The target is an Lrp/AsnC ligand binding domain-containing protein from an unclassified Mesorhizobium.

Target sequence: MGGIISIRVEVVLDRHRLEDQRHFETAIQQIQENLDCWAIGGRIDYLMRVSSPSMAAYQDFMEELLQAGLGIEQYYSL

Starting nanobody binder, numbered sequentially along the chain: EVQLQASGGGLVQAGGSLRLSCAASGRTSDIKARAWFRQAPGKEREFVTAISLRLGLTSYTDSVKGRFTISRDNAKNTVYLEMNSLKPEDTAVYYCATDRGGAIFSERFYQKADYWGQGTQVTVSS

Here is the predicted structure of the unmutated complex.
């Protein structure tokens, strides 16, 4: 089936001060066309939904996001 | 080899606007981010703004937030800096730069970039 796939991603930040959370949220809001993000709390900080044309493109997107310097400690693709 | 050409600078009154352009040519396929830096006379070069080419994420130094907007046209290998509500403190030579790492929120990015274009002078009079 061609087209867009949707991947759910759990994100853990390396720091949990309010300014770190707002920094992450503000930056992520700029990627509105293919990404939704919800704050959860607890051991997982955020749930994201990433729309992507392929698994390969998804992996490239996530690697670049990890490298951007937003304080992501770990993420888990579901 | 990448080449960068910045343009659009000039003299403008405080409160005015300018739009800078930076076209890239040559080997651009491994560039992940584009940025603007500026240098006022007698001061060190400082980071102004950056954009992640794939992600579209933007980073701004605090003094320009809400007044400056970076954008990209990937098809033309060009980035733009829309500068509004200009202040005399914005007077500087503005340089565009490229980065292969893409860490636009990292402290190290604010201090360095991989390649530099020639600068364009922006002068804001009172």
């Amino acid at each position: 089936m061609g087209g867009i796939i949707s991947i759910r991603v759990e994100v853990v930040l390396d720091r949990h001060r309010l300014e770190d959370q707002r920094h992450f949220e503000t930056a992520i809001q700029q990627i509105q066309e293919n990404l939704d993000c919800w704050a959860i709390g607890g051991r997982i900080d955020y749930l994201m939904r990433v729309s992507s044309p392929s698994m390969a493109a998804y992996q490239d997107f996530m690697e670049e996001l990890l490298q951007a310097g937003l304080g992501i400690e770990q993420y888990y693709s579901l | 080899e990448v080449q960068l050409q910045a343009s659009g600078g000039g003299l403008v009154q405080a409160g005015g606007s300018l739009r800078l352009s930076c076209a890239a040519s040559g080997r651009t396929s491994d560039i992940k981010a584009r940025a603007w830096f500026r240098q006022a006379p007698g001061k060190e070069r400082e980071f102004v703004t950056a954009i992640s080419l794939r992600l579209g994420l933007t980073s701004y130094t605090d003094s320009v937030k809400g007044r400056f907007t970076i954008s990209r046209d990937n098809a033309k290998n060009t980035v733009y800096l829309e500068m509004n509500s200009l202040k005399p403190e914005d007077t500087a030579v503005y340089y565009c730069a490229t980065d292969r790492g893409g860490a636009i929120f990292s402290e190290r990015f604010y201090q360095k970039a991989d390649y530099w274009g020639q600068g364009t002078q922006v002068t804001v009079s009172s």

All structures and effects described here are computational predictions, and none has been confirmed by experiment.

The first design substitutes Leu55Ile in the binder's CDR2, where leucine rests against target helix residues Phe61, Glu64 and Leu65. In this mutant, predicted target binding is essentially preserved. Isoleucine keeps Glu64 and Leu65 but loses Phe61, so an equally large hydrophobic side chain seems to serve about as well. The starting binder remains the running best.

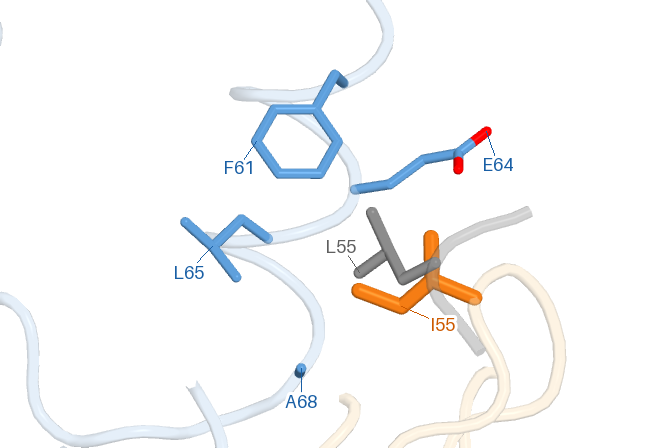
Leu55Ile beside target Phe61, Glu64, Leu65 and Ala68, with the old side chain gray, the new one orange and target residues blue. Each close-up shows one of several predicted models, with close polar atoms joined by dashes; only those that persist from model to model count as bonds in the text.

Thr58Tyr replaces a CDR2 threonine that hydrogen bonds to target Gln30, in part through the backbone. Following this substitution, the target is predicted to be bound worse than by the running best. The model finds no reliable binding arrangement. Tyrosine probably holds its hydroxyl too far out to stand in for threonine's.

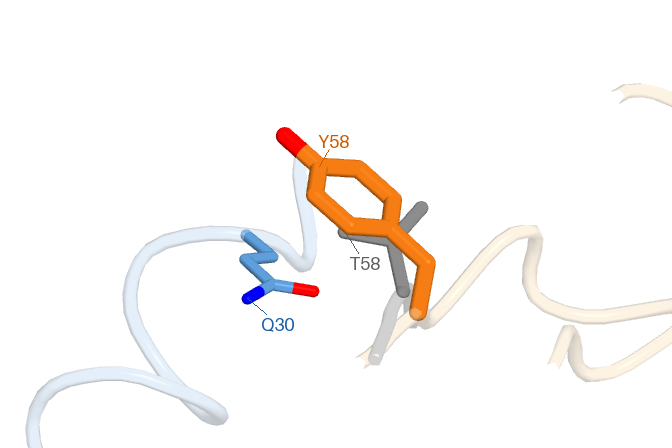
Thr58Tyr with target Gln30.

Ala103Asp alters a CDR3 alanine that only grazes target Gln67 and Ala68. The modeled complex suggests that it tightens binding, and this design becomes the running best. Asp103 lies against target Ala68 and Gly69, and binder Leu57 gains target Leu70. Binder Ile104 and Phe105 lose their backbone hydrogen bonds to Ala68, and Phe105 leaves target Ala27. A short polar side chain may suit this target loop, although the contacts alone do not explain the net gain.

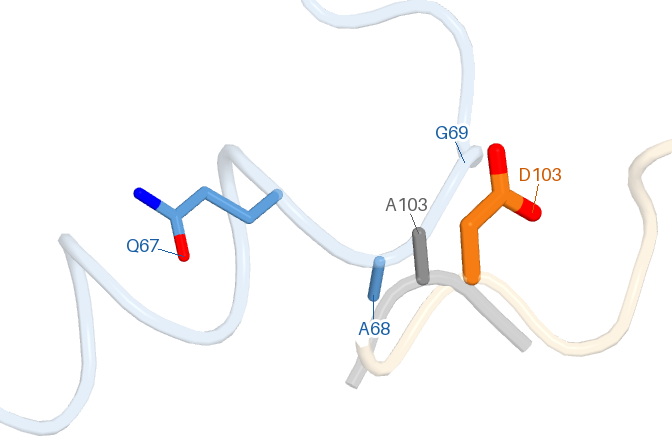
Ala103Asp with target Gln67, Ala68 and Gly69.

The next design pairs Thr58Gln with Asp103Ile, changing the binder's partner for target Gln30 and its contact with target Ala68 and Gly69. Once both are in the sequence, affinity is expected to be far lower. No dependable complex is predicted. Longer glutamine may misplace the hydrogen bonding and isoleucine may crowd the loop, but their effects cannot be separated.

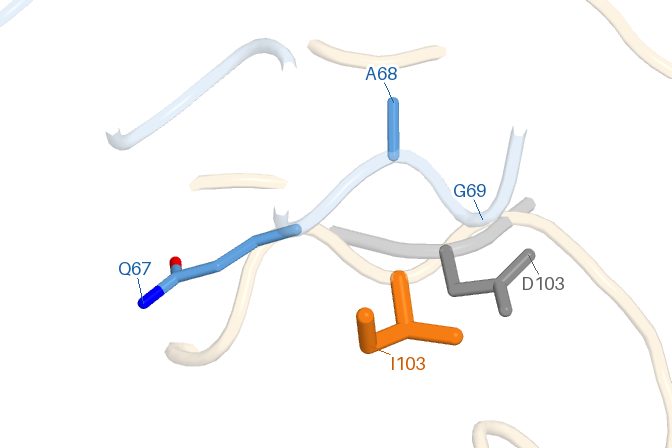
Asp103Ile with target Gln67, Ala68 and Gly69.

Arg54Asn and Leu55Val shorten adjacent CDR2 residues. Arg54 meets target Asp60, Phe61 and Glu64, while Leu55 meets Phe61, Glu64 and Leu65. In this mutant, predicted binding is diminished. Valine retains leucine's partners, whereas asparagine reaches only Glu64. Losing a long, positive side chain beside acidic residues is a plausible cause, though valine may contribute.

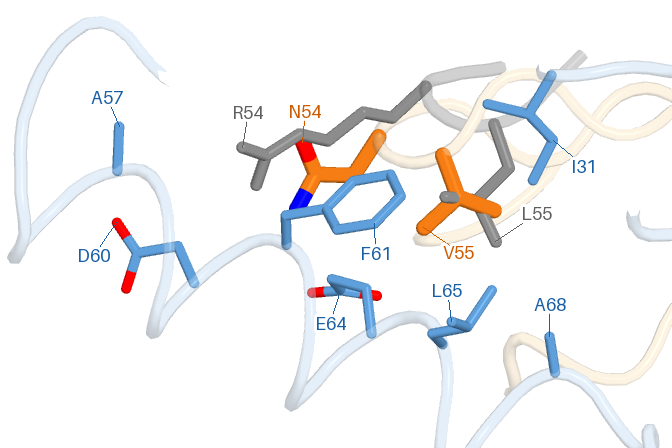
Leu55Val and Arg54Asn with target Ile31, Ala57, Asp60, Phe61, Glu64, Leu65 and Ala68.

Arg54Asp changes the same arginine, together with Phe105Ile in CDR3, where the ring touches target His23 and Leu70. Following these substitutions, the target is predicted to be bound far worse than by the running best. The binder cannot be placed with confidence. Either charge reversal or loss of the ring could be responsible.

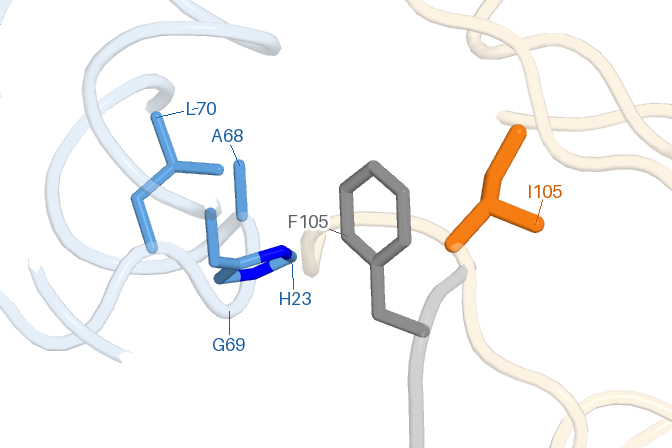
Phe105Ile, with the variant overlaid on the earlier design's pose, beside target His23, Ala68, Gly69 and Leu70.

Asp103Phe puts an aromatic ring where the binder's aspartate meets target Ala68 and Gly69. The model suggests that it greatly loosens binding relative to the running best. No trustworthy pose emerges. Since alanine and aspartate are both accommodated here, the ring is probably too bulky for the space beside the loop.

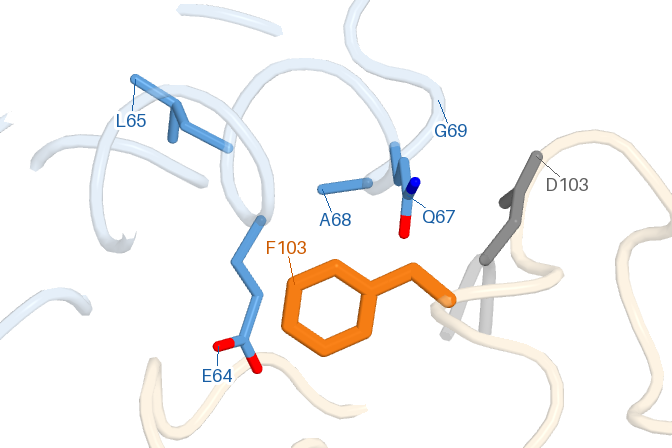
Asp103Phe with target Glu64, Leu65, Gln67, Ala68 and Gly69.

Arg54Asp is then made alone, reversing the binder's charge next to target Asp60, Phe61 and Glu64. Once it is in the sequence, predicted affinity is far lower. The placement is again uncertain, probably because the new carboxylate is repelled by Asp60 and Glu64. This substitution suffices to account for the earlier paired result, leaving the effect of Phe105Ile unknown.

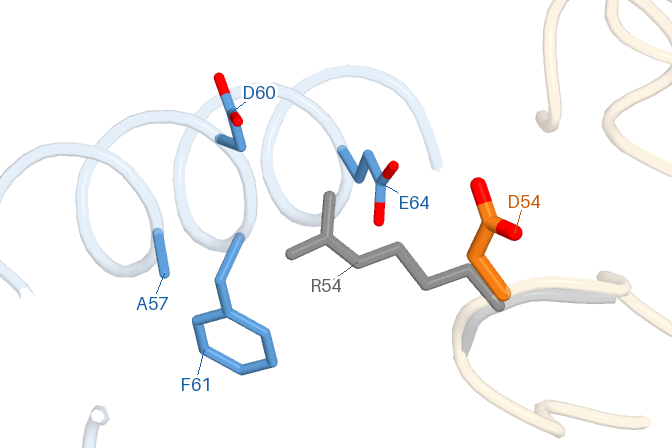
Arg54Asp with target Ala57, Asp60, Phe61 and Glu64.

Leu57Gln changes a CDR2 leucine that sits against target Ala27, Ile31 and Leu70. In this mutant, predicted binding is sharply diminished. The model settles on no convincing complex. These target side chains are all nonpolar, so an amide would likely shed water without finding hydrogen bond partners among them.

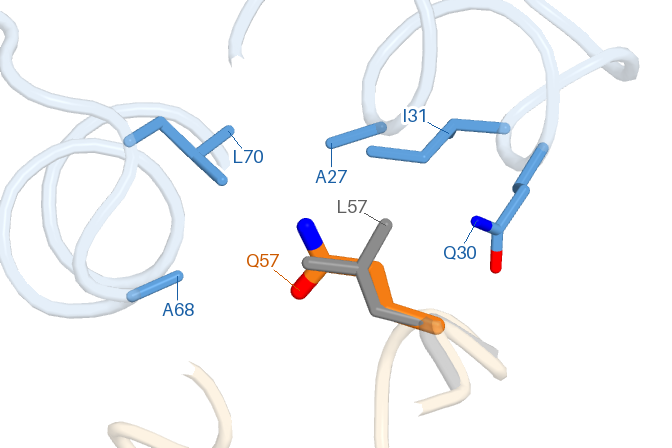
Leu57Gln, with the variant overlaid on the earlier design's pose, beside target Ala27, Gln30, Ile31, Ala68 and Leu70.

Arg54Gly removes the binder side chain that spans target Asp60, Phe61 and Glu64. Following this substitution, the target is predicted to be bound worse than by the running best. Glycine only brushes Glu64. Binder Leu57 trades target Ala27 and Leu70 for Gln30, and binder Asp103 loses target Ala68. In return, binder Ile104 regains its backbone hydrogen bond to Ala68, and Phe105 regains Ala27. The penalty is milder than with aspartate, consistent with losing an attraction without adding repulsion.

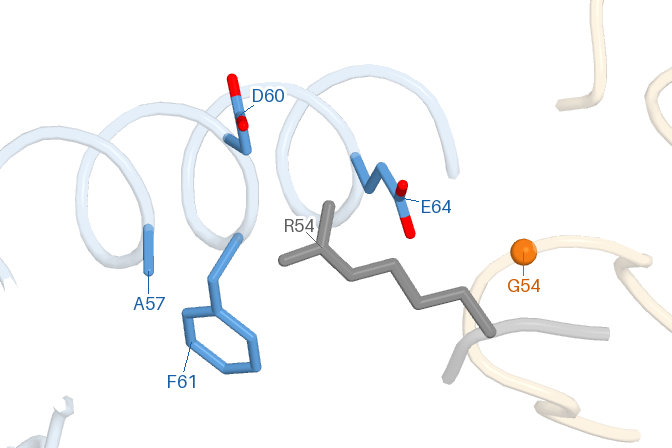
Arg54Gly with target Ala57, Asp60, Phe61 and Glu64.

Leu57Ile is combined with Tyr110Arg. The leucine touches target Ala27, Ile31 and Leu70, while the CDR3 tyrosine has no consistent target contact. The modeled complex suggests that the pair tightens binding, and both substitutions enter the running best. Ile57 keeps Ala27 and Ile31 but not Leu70, Arg110 forms no lasting contact, and binder Arg54 loses target Asp60. Isoleucine preserves the nonpolar match, but the contacts do not explain the gain, and neither substitution can be credited alone.

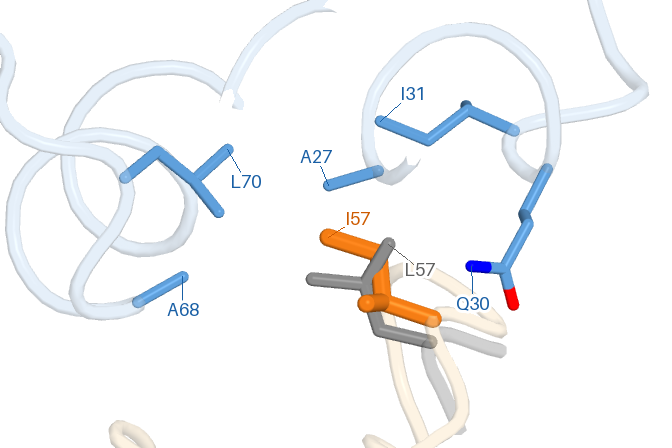
Leu57Ile with target Ala27, Gln30, Ile31, Ala68 and Leu70.

Gly56Phe adds a large side chain to a CDR2 glycine that lightly touches target Gln30. Once it is in the sequence, affinity is expected to be far lower. No reliable pose is found. The ring may collide with the target, or the binder's loop may need a backbone conformation that glycine adopts most easily.

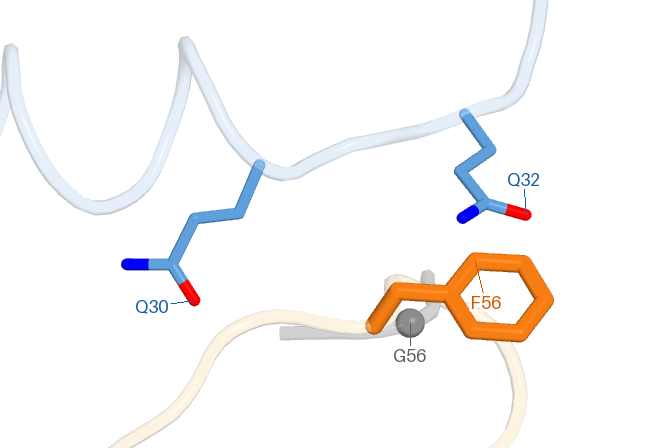
Gly56Phe with target Gln30 and Gln32.

Ile57Asn replaces the binder isoleucine lying against target Ala27 and Ile31. In this mutant, predicted binding is greatly diminished. As with glutamine here, the binder has no well-defined placement. The two amides differ in length yet fare alike, which points to polarity as the likely problem.

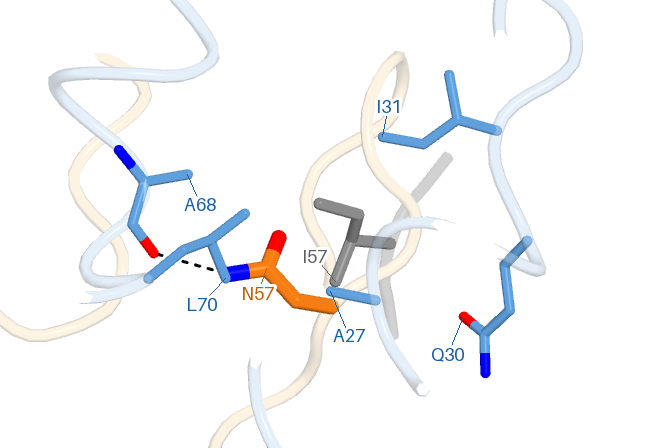
Ile57Asn with target Ala27, Gln30, Ile31, Ala68 and Leu70.

Leu55Phe and Gly102Ala are introduced together. The leucine contacts target Phe61, Glu64 and Leu65, and the CDR3 glycine skims target Gln67 and Ala68. Following these substitutions, the target is predicted to be bound better than by the running best, and both are carried forward. Phe55 keeps leucine's partners and adds target Ile31 and Ala68, while Ala102 lightly touches Glu64, Gln67 and Ala68. The ring may fill this largely hydrophobic surface more fully and alanine may stiffen CDR3, but their shares are unresolved.

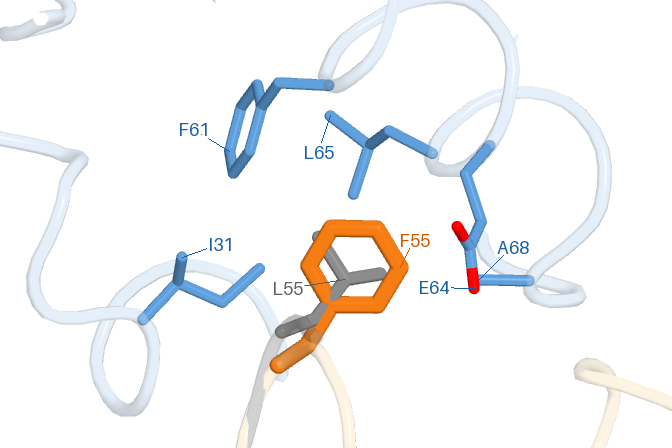
Leu55Phe with target Ile31, Phe61, Glu64, Leu65 and Ala68.

Ser106Thr adds a methyl group to a CDR3 serine with no persistent target contact. The modeled complex suggests that it loosens binding relative to the running best. Threonine forms no lasting contact either, so the interface offers no explanation. Its branching might disturb the loop beside binder Phe105.

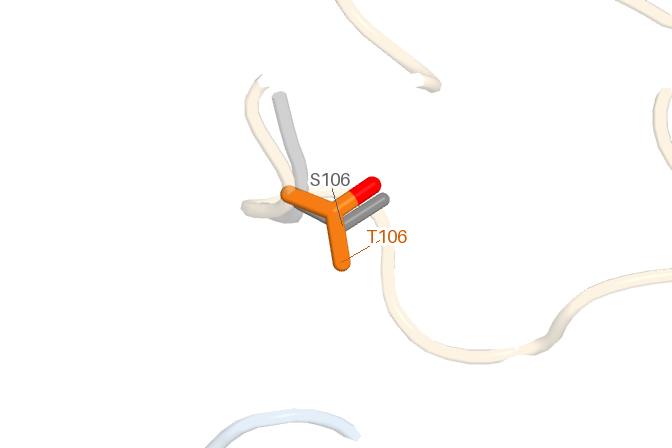
Ser106Thr, with no target residue close enough to draw.

Phe109Ile changes another CDR3 residue that does not steadily touch the target. Once it is in the sequence, predicted affinity is far lower. Isoleucine also lacks a steady contact, but the binder shifts. Its Phe105 gains target Ala68, while Ile57 loses target Ile31 and Thr58 loses its hydrogen bonds to target Gln30. Phe109 may therefore support the shape of the binding loops from within the nanobody.

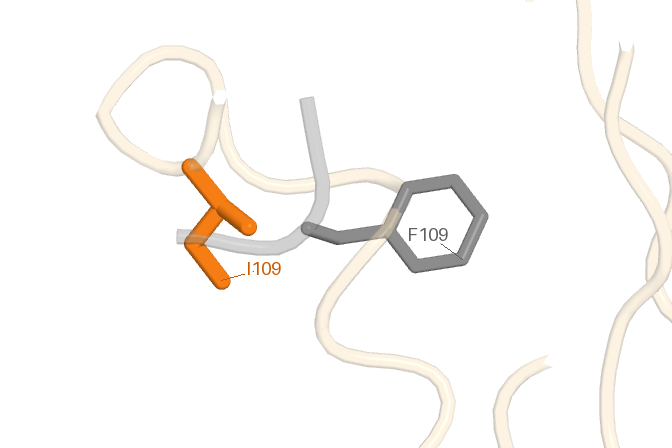
Phe109Ile, with the old binder overlaid on the new pose and no target residue close enough to draw.

Asp30Ser removes a charge from the binder's CDR1, at a position without regular target contact. In this mutant, predicted binding is about the same, and the running best is unchanged. Serine likewise does not engage the target, suggesting that this charge matters little.

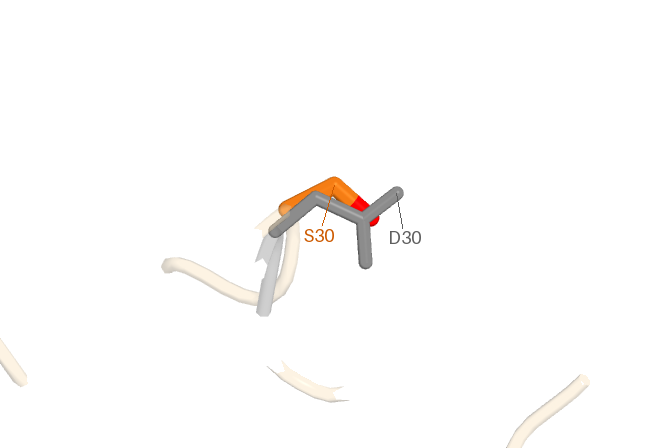
Asp30Ser in the binder, with no target residue close enough to draw.

Arg108Asp reverses the charge of a CDR3 residue that has no stable target partner. Following this substitution, the target is predicted to be bound about as well as by the running best, which is retained. Aspartate finds no partner either. The contrast with Arg54Asp suggests that charge matters chiefly where it faces the target's acidic residues.

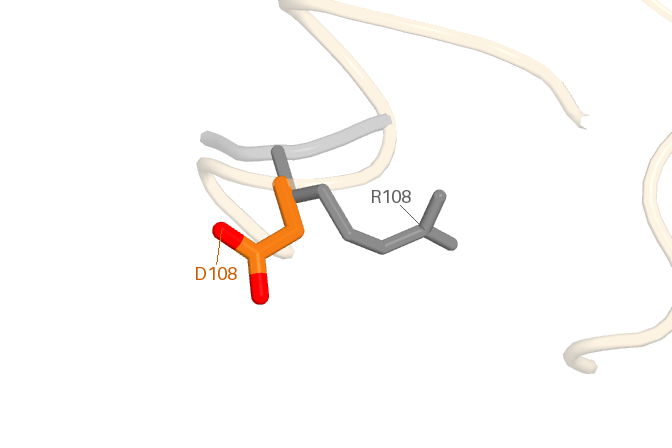
Arg108Asp, with no target residue close enough to draw.

Ala33Val enlarges a CDR1 residue with no sustained target contact. The modeled complex suggests that it tightens binding, and this design becomes the running best. Valine makes no steady contact itself, but binder Arg54 gains a salt bridge to target Asp60. Fuller packing within the nanobody may help position CDR2.

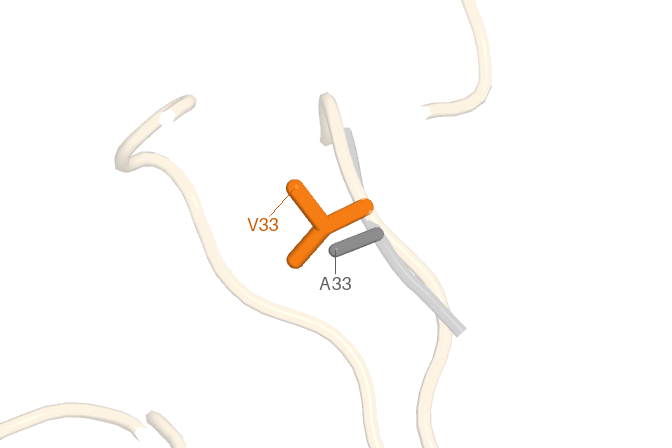
Ala33Val, with no target residue close enough to draw.

The best design overall carries Ala33Val, Leu55Phe, Leu57Ile, Gly102Ala, Ala103Asp and Tyr110Arg. It is predicted to bind far better than the starting nanobody, with a confidently modeled interface.

Final sequence: EVQLQASGGGLVQAGGSLRLSCAASGRTSDIKVRAWFRQAPGKEREFVTAISLRFGITSYTDSVKGRFTISRDNAKNTVYLEMNSLKPEDTAVYYCATDRGADIFSERFRQKADYWGQGTQVTVSS

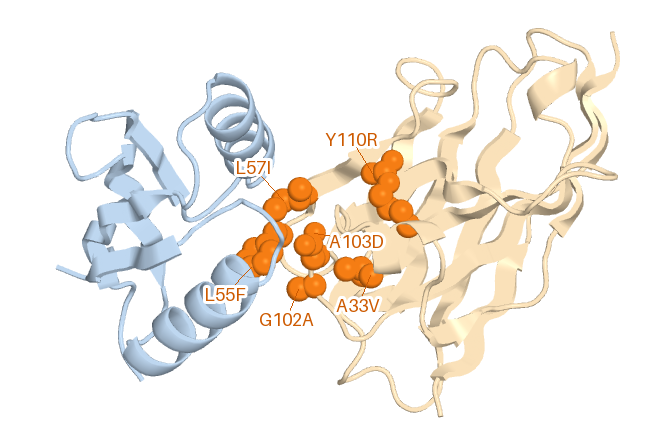
The whole final complex, with the target pale blue, the binder pale orange and side chains that differ from the start as orange spheres.

Against this target, the predictions favor a hydrophobic center flanked by polar and charged contacts, supplied mainly by CDR2. In the final model, binder Phe55 covers target Ile31, Phe61, Glu64, Leu65 and Ala68, and binder Ile57 meets target Ala27, Ile31 and Leu70. Both positions suit sizable nonpolar side chains. The target's acidic helix face favors long, positive ones: binder Arg54 forms salt bridges to Asp60 and Glu64, and binder Lys32 also pairs with Glu64. Binder Thr58 supplies hydrogen bonds to target Gln30. In CDR3, the short Asp103 suits target Ala68 and Gly69, while Phe105 contacts target His23 and Gly69, although the need for its ring is not tested alone.

The predictions disfavor aspartate or glycine at binder position 54, amides at 57, and bulky rings at 56, 58 and 103. They also favor keeping Val33, Ser106 and Phe109, which appear to act indirectly, whereas binder positions 30 and 108 tolerate the charge changes tried.